Nanobody mutations against a Collinsella HPr protein

A methionine on a short helix sits in the middle of this site on an HPr family phosphocarrier protein from Collinsella. Around it lie small hydrophobic side chains, an aspartate and a histidine. The binder is a 126-residue nanobody.

Target: MIEFSHVISDAEGLHARPVALVASAVHPWESSVTVTCRGASTSARDLMGLMGLCARRGDELAVRVEGPDEEACAAALREVFTF

Starting nanobody: EVQLVESGGGLVQPGGSLRLSCAASGRIVSTHDVAWFRQAPGQEREFVAGIEPERDPPLYADSVRGRFTNSRDNSKNTLYLQMNSLRAEDTAVYYCAAVELYYTREYNTYEYVFYWGQGTLVTVSS

All structures here are computer models, and all effects on binding are predictions drawn from them, not measurements. Numbering is sequential along each chain, with no antibody scheme. Mutations always belong to the nanobody, and the starting design is the first lead.

1. Q: Y112 in CDR3 lies against target A20, A23, S24 and L47, hydrogen bonding to S24 through the backbone and also to H27. F114 covers target A16, A20 and L47, while E111 grazes S24. What do E111K, Y112H and F114I do? A: They are predicted to diminish binding sharply. No reliable pose emerges, perhaps because the smaller side chains cover this hydrophobic surface poorly.

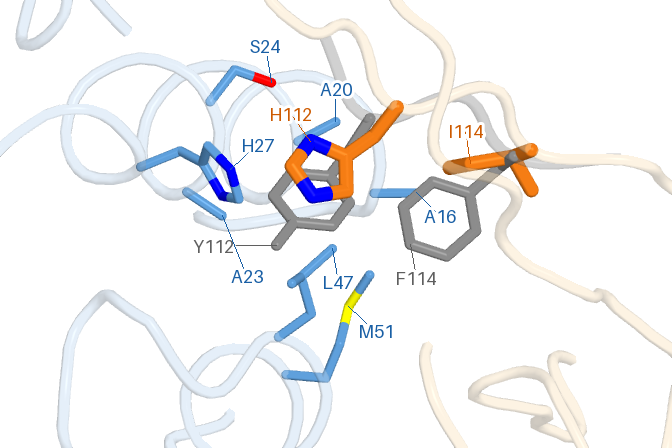
Y112H and F114I overlaid on the earlier pose near target A16, A20, S24 and L47, with old side chains gray, new ones orange and target residues blue. In every panel, a dashed line is a polar contact in that particular model; the text follows the consensus of the predictions, so the two can differ.

2. Q: E52 in CDR2 touches target M48 and sits near the like-charged D46, while Y110 in CDR3 rests on target H27. How does E52Y with Y110V fare? A: It scores below the current lead. Y52 contacts M48 and hydrogen bonds to D46 and the G49 backbone, and V110 touches S24 and H27. However, Y112 loses its bond to target S24, F114 leaves A20 and W116 leaves A16, so a loosened grip may outweigh the gains.

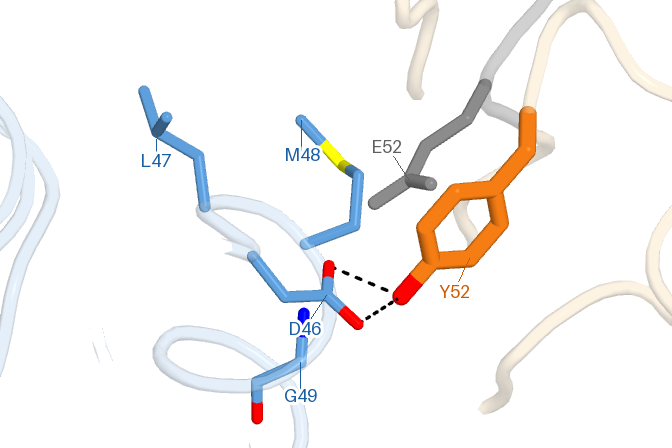
E52Y beside target D46, L47, M48 and G49.

3. Q: What if E52Y, at the glutamate facing target D46, comes with V34S and T109R? V34 in CDR1 only brushes target M48, and T109 in CDR3 makes no lasting contact. A: This design is predicted to boost binding and becomes the current lead. Y52 hydrogen bonds to D46 and lies against D46 and M48, and nanobody L101 now reaches target H27. S34 and R109 add no contacts. Replacing charge repulsion with a hydrogen bond is a plausible cause, though the tyrosine is not tested alone.

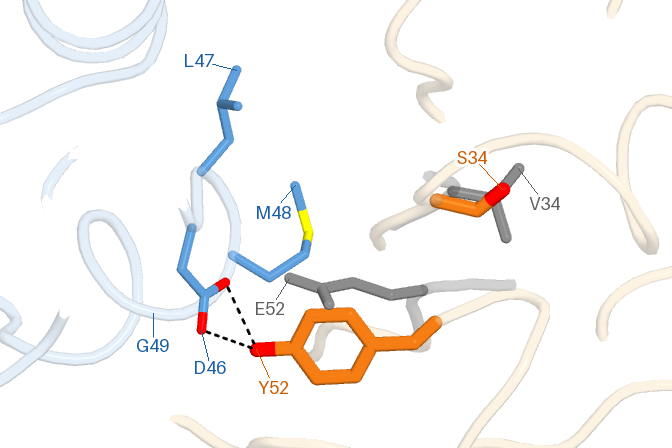
E52Y and V34S with target D46, L47, M48 and G49.

4. Q: P58 in CDR2 has no regular target partner, and Y110 leans on target H27. What follows from P58T and Y110V? A: The pair is expected to hurt. T58 makes no contact either, and V110 keeps H27, but L101 loses it. The tyrosine ring may help organize CDR3 around the histidine.

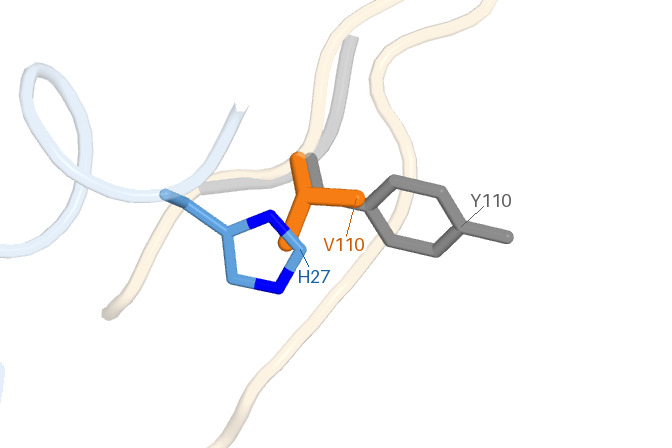
Y110V next to target H27.

5. Q: A35 in CDR1 contacts target M48, I51 in CDR2 skims it, and L101 meets target H27. What is the effect of A35V, I51Y and L101H? A: A large drop in affinity is expected. V35 adds target M51, Y51 stays marginal, and H101 loses H27. Y52 gains hydrogen bonds to the L47 and M48 backbone, the S24 bond passes from Y112 to Y110, and F114 slips off A20 and M48. Extra bulk near the methionines may shift the whole fit.

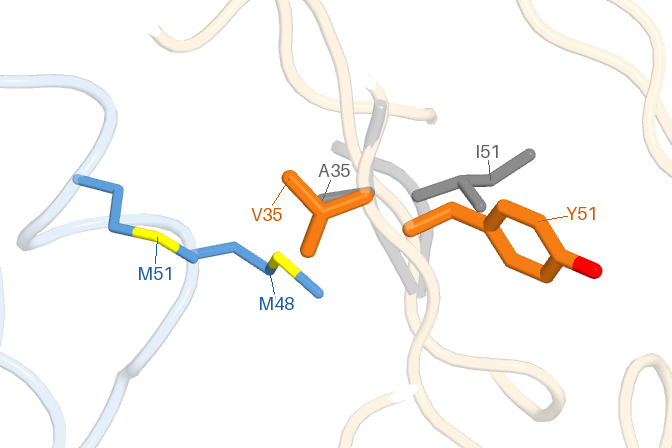
A35V and I51Y with target M48 and M51.

6. Q: Y52 bonds to target D46, E111 grazes S24, and Y112 spans A20, A23, S24 and L47. How do Y52P, E111D and Y112W compare? A: They score far below the current lead. P52 gives up D46 and hardly reaches M48, while D111 remains peripheral. W112 keeps A23, L47 and the backbone bond but no longer lies against A20 or S24, suggesting that a bigger ring fits this helix less well.

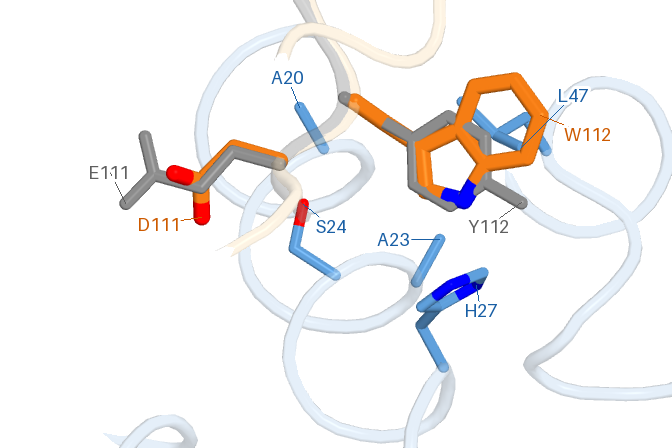
Y112W and E111D with target A20, A23, S24, H27 and L47.

7. Q: S34 lightly touches target M48, and Y110 sits on target H27. What happens with S34T and Y110V? A: The combination is predicted to be strongly deleterious. T34 changes little at the interface, while V110 keeps H27 and takes over the S24 backbone bond from Y112. V99 loses target L47 and L101 loses H27, which points to a rearranged CDR3.

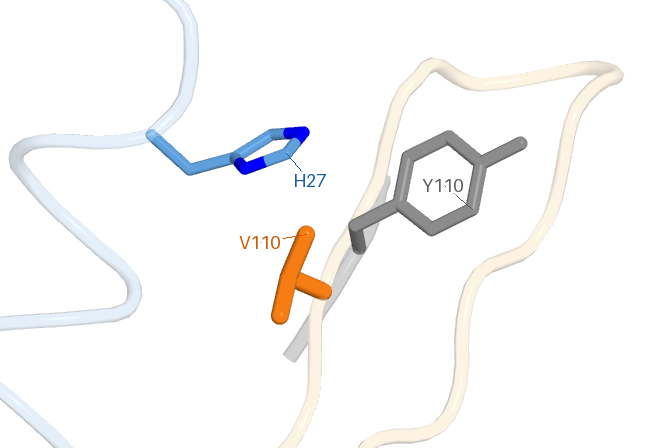
Y110V alongside target H27.

8. Q: In the current lead, F114 nestles among target A16, V19, A20, L47 and M48. D33 in CDR1 contacts M48, and I51 skims it. What about D33L, I51Y and F114W? A: They are expected to reduce affinity. L33 and Y51 touch M48 much as before, nanobody F47 gains it, and Y52 bonds to the L47 and M48 backbone. W114 hydrogen bonds to the A16 backbone but contacts only that residue, so it may be too large for the phenylalanine's place.

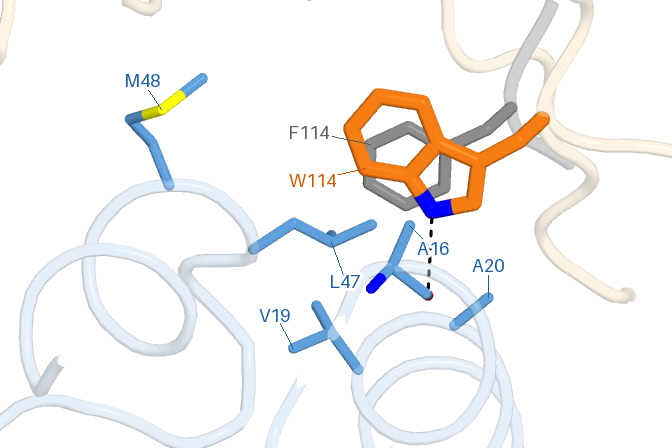
F114W with target A16, V19, A20, L47 and M48.

9. Q: V99, Y112 and F114 in CDR3 all meet target L47, and both rings also cover A20. What do V99G, Y112N and F114S bring? A: Predicted binding falls steeply, and the model finds no dependable pose. Glycine and small polar side chains probably leave the hydrophobic patch uncovered.

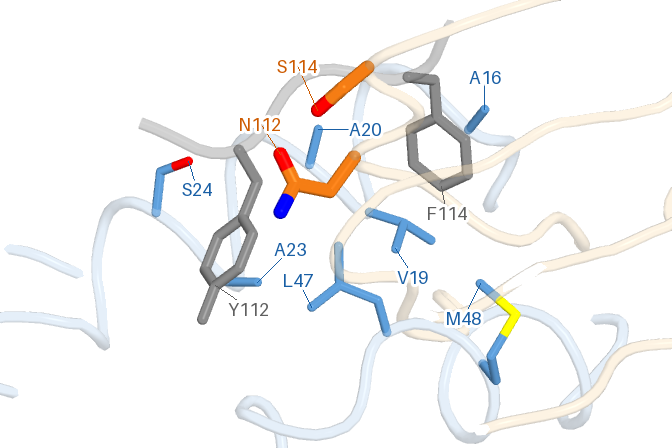
Y112N and F114S overlaid on the earlier pose near target A16, A20, S24 and L47.

10. Q: L59 in CDR2 contacts target M48, L101 contacts H27, and F114 sits between A16 and L47. How do L59E, L101K and F114E perform? A: They are expected to hurt badly. The complex cannot be placed with confidence. Burying charges against largely nonpolar partners is a likely cost.

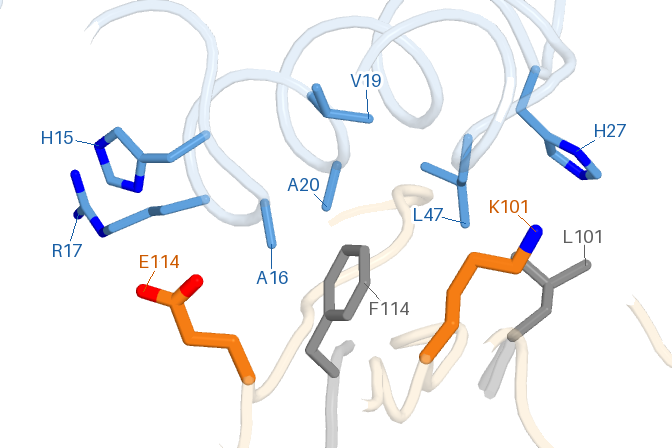
F114E and L101K with target A16, V19, A20, H27 and L47.

11. Q: Y112 and F114 share target A20 and L47. What results from Y112W with F114V? A: The design scores far below the current lead and has no convincing pose. Both replacements are hydrophobic, so shape seems to matter as well as oiliness.

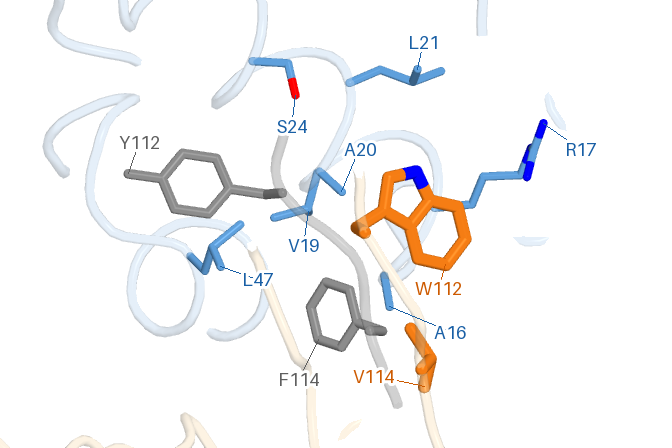
Y112W and F114V near target A16, A20, S24 and L47.

12. Q: Neither E100 nor Y103 in CDR3 holds a consistent target contact. What do E100L and Y103W do? A: They are expected to enhance affinity, and this design becomes the current lead. L100 and W103 also stay clear of the target, so contacts do not explain the gain. An effect on loop shape is possible.

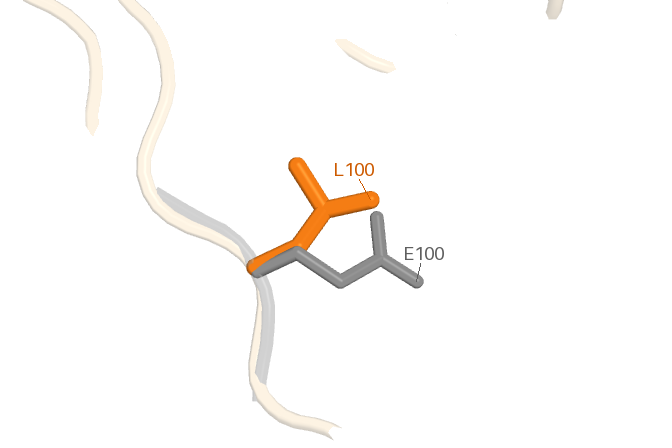
E100L, with no target residue near enough to draw.

13. Q: Y52 engages target D46 and M48, Y110 meets H27, and F114 covers the patch around V19. What comes of Y52L, Y110F and F114S? A: They are predicted to diminish binding greatly, leaving the pose uncertain. Leucine cannot make tyrosine's hydrogen bond and serine covers little surface, so the mild change at 110 cannot be judged separately.

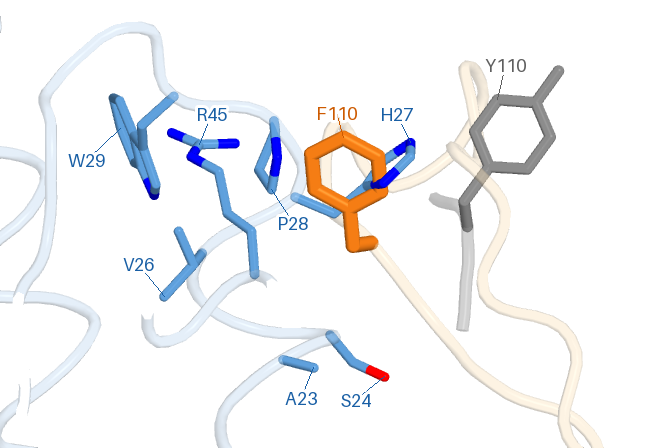
Y110F overlaid on the earlier pose near target A23, S24, V26 and H27.

14. Q: L59 rests on target M48, while Y112 and F114 cover A20 and L47. How do L59T, Y112N and F114R fare? A: A severe loss of affinity is expected. No trustworthy pose forms, plausibly because polar and charged groups replace side chains that lie on nonpolar surface.

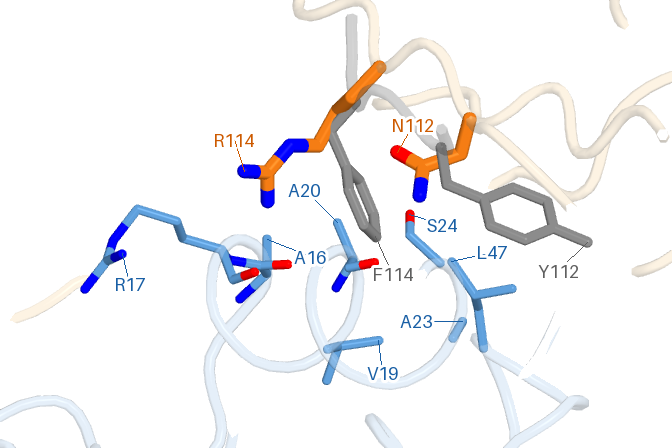
F114R and Y112N overlaid on the earlier pose near target A16, R17, A20 and L47.

15. Q: G50 in CDR2 just reaches target M48, L59 presses on it, and Y112 lies along A20, A23 and S24. What is the effect of G50Y, L59A and Y112I? A: The set is predicted to be highly deleterious, with no settled pose. Y50 may crowd the methionine, while A59 and I112 offer less surface.

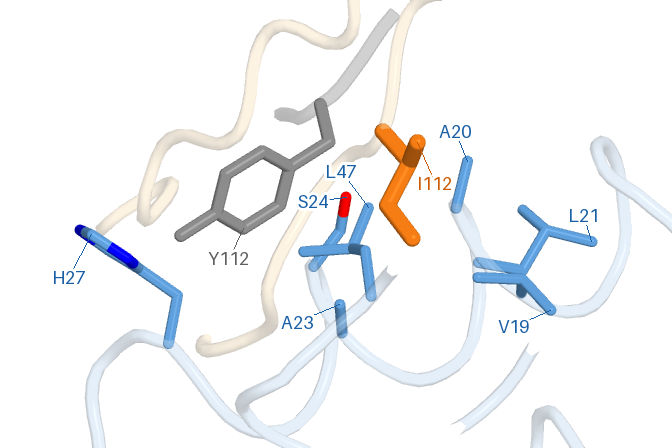
Y112I overlaid on the earlier pose near target A20, A23, S24, H27 and L47.

16. Q: I28 in CDR1 has no stable target contact, S34 brushes target M48, and Y110 meets H27. What happens with I28V, S34T and Y110V? A: The design scores far below the current lead. V28 and T34 add no contacts. V110 keeps H27 while L101 again loses it, which fits a supporting role for the tyrosine but hardly explains so large a drop.

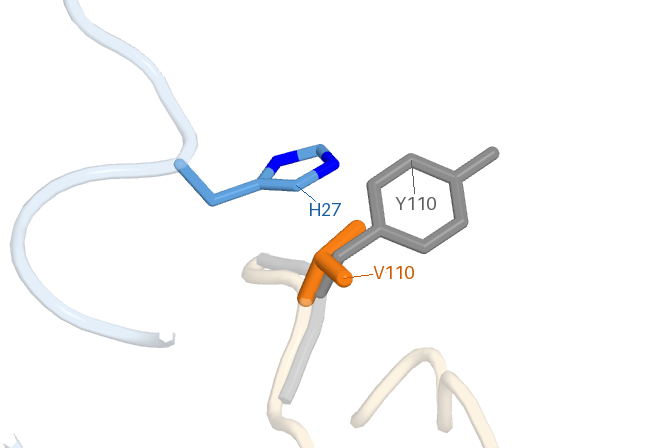
Y110V beside target H27.

Design 12 is the best overall and scores far above the start, with a confidently modelled interface. It carries V34S, E52Y and T109R from design 3, plus E100L and Y103W.

Final nanobody: EVQLVESGGGLVQPGGSLRLSCAASGRIVSTHDSAWFRQAPGQEREFVAGIYPERDPPLYADSVRGRFTNSRDNSKNTLYLQMNSLRAEDTAVYYCAAVLLYWTREYNRYEYVFYWGQGTLVTVSS

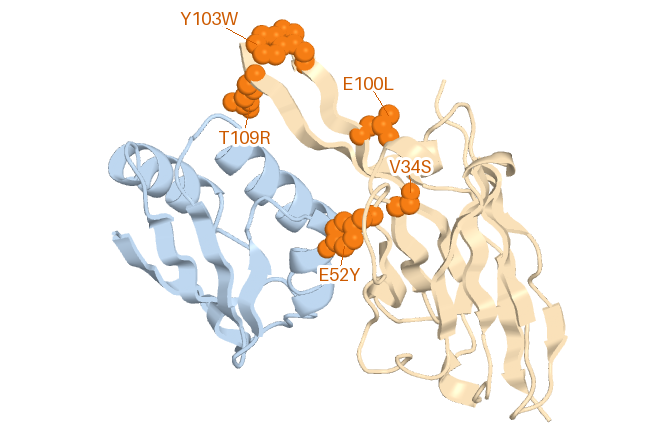
The final complex, with the target pale blue, the nanobody pale orange and the side chains that differ from the start as orange spheres.

The predictions favor tyrosine at nanobody position 112 and phenylalanine at 114, covering the target surface formed by A16, V19, A20, A23, S24 and L47. Every design that changes either scores lower, although none changes one alone. The favored interface also surrounds target M48 and M51 with A35, F37, F47 and L59, and places V99 on target L47.

At target D46, the predictions favor a neutral hydrogen bond donor, Y52, beside the salt bridge from R55. At target H27, they favor the aromatic Y110 together with the aliphatic L101. They argue against valine at 110, added bulk near target M48, and small, charged or oversized replacements for the rings at 112 and 114.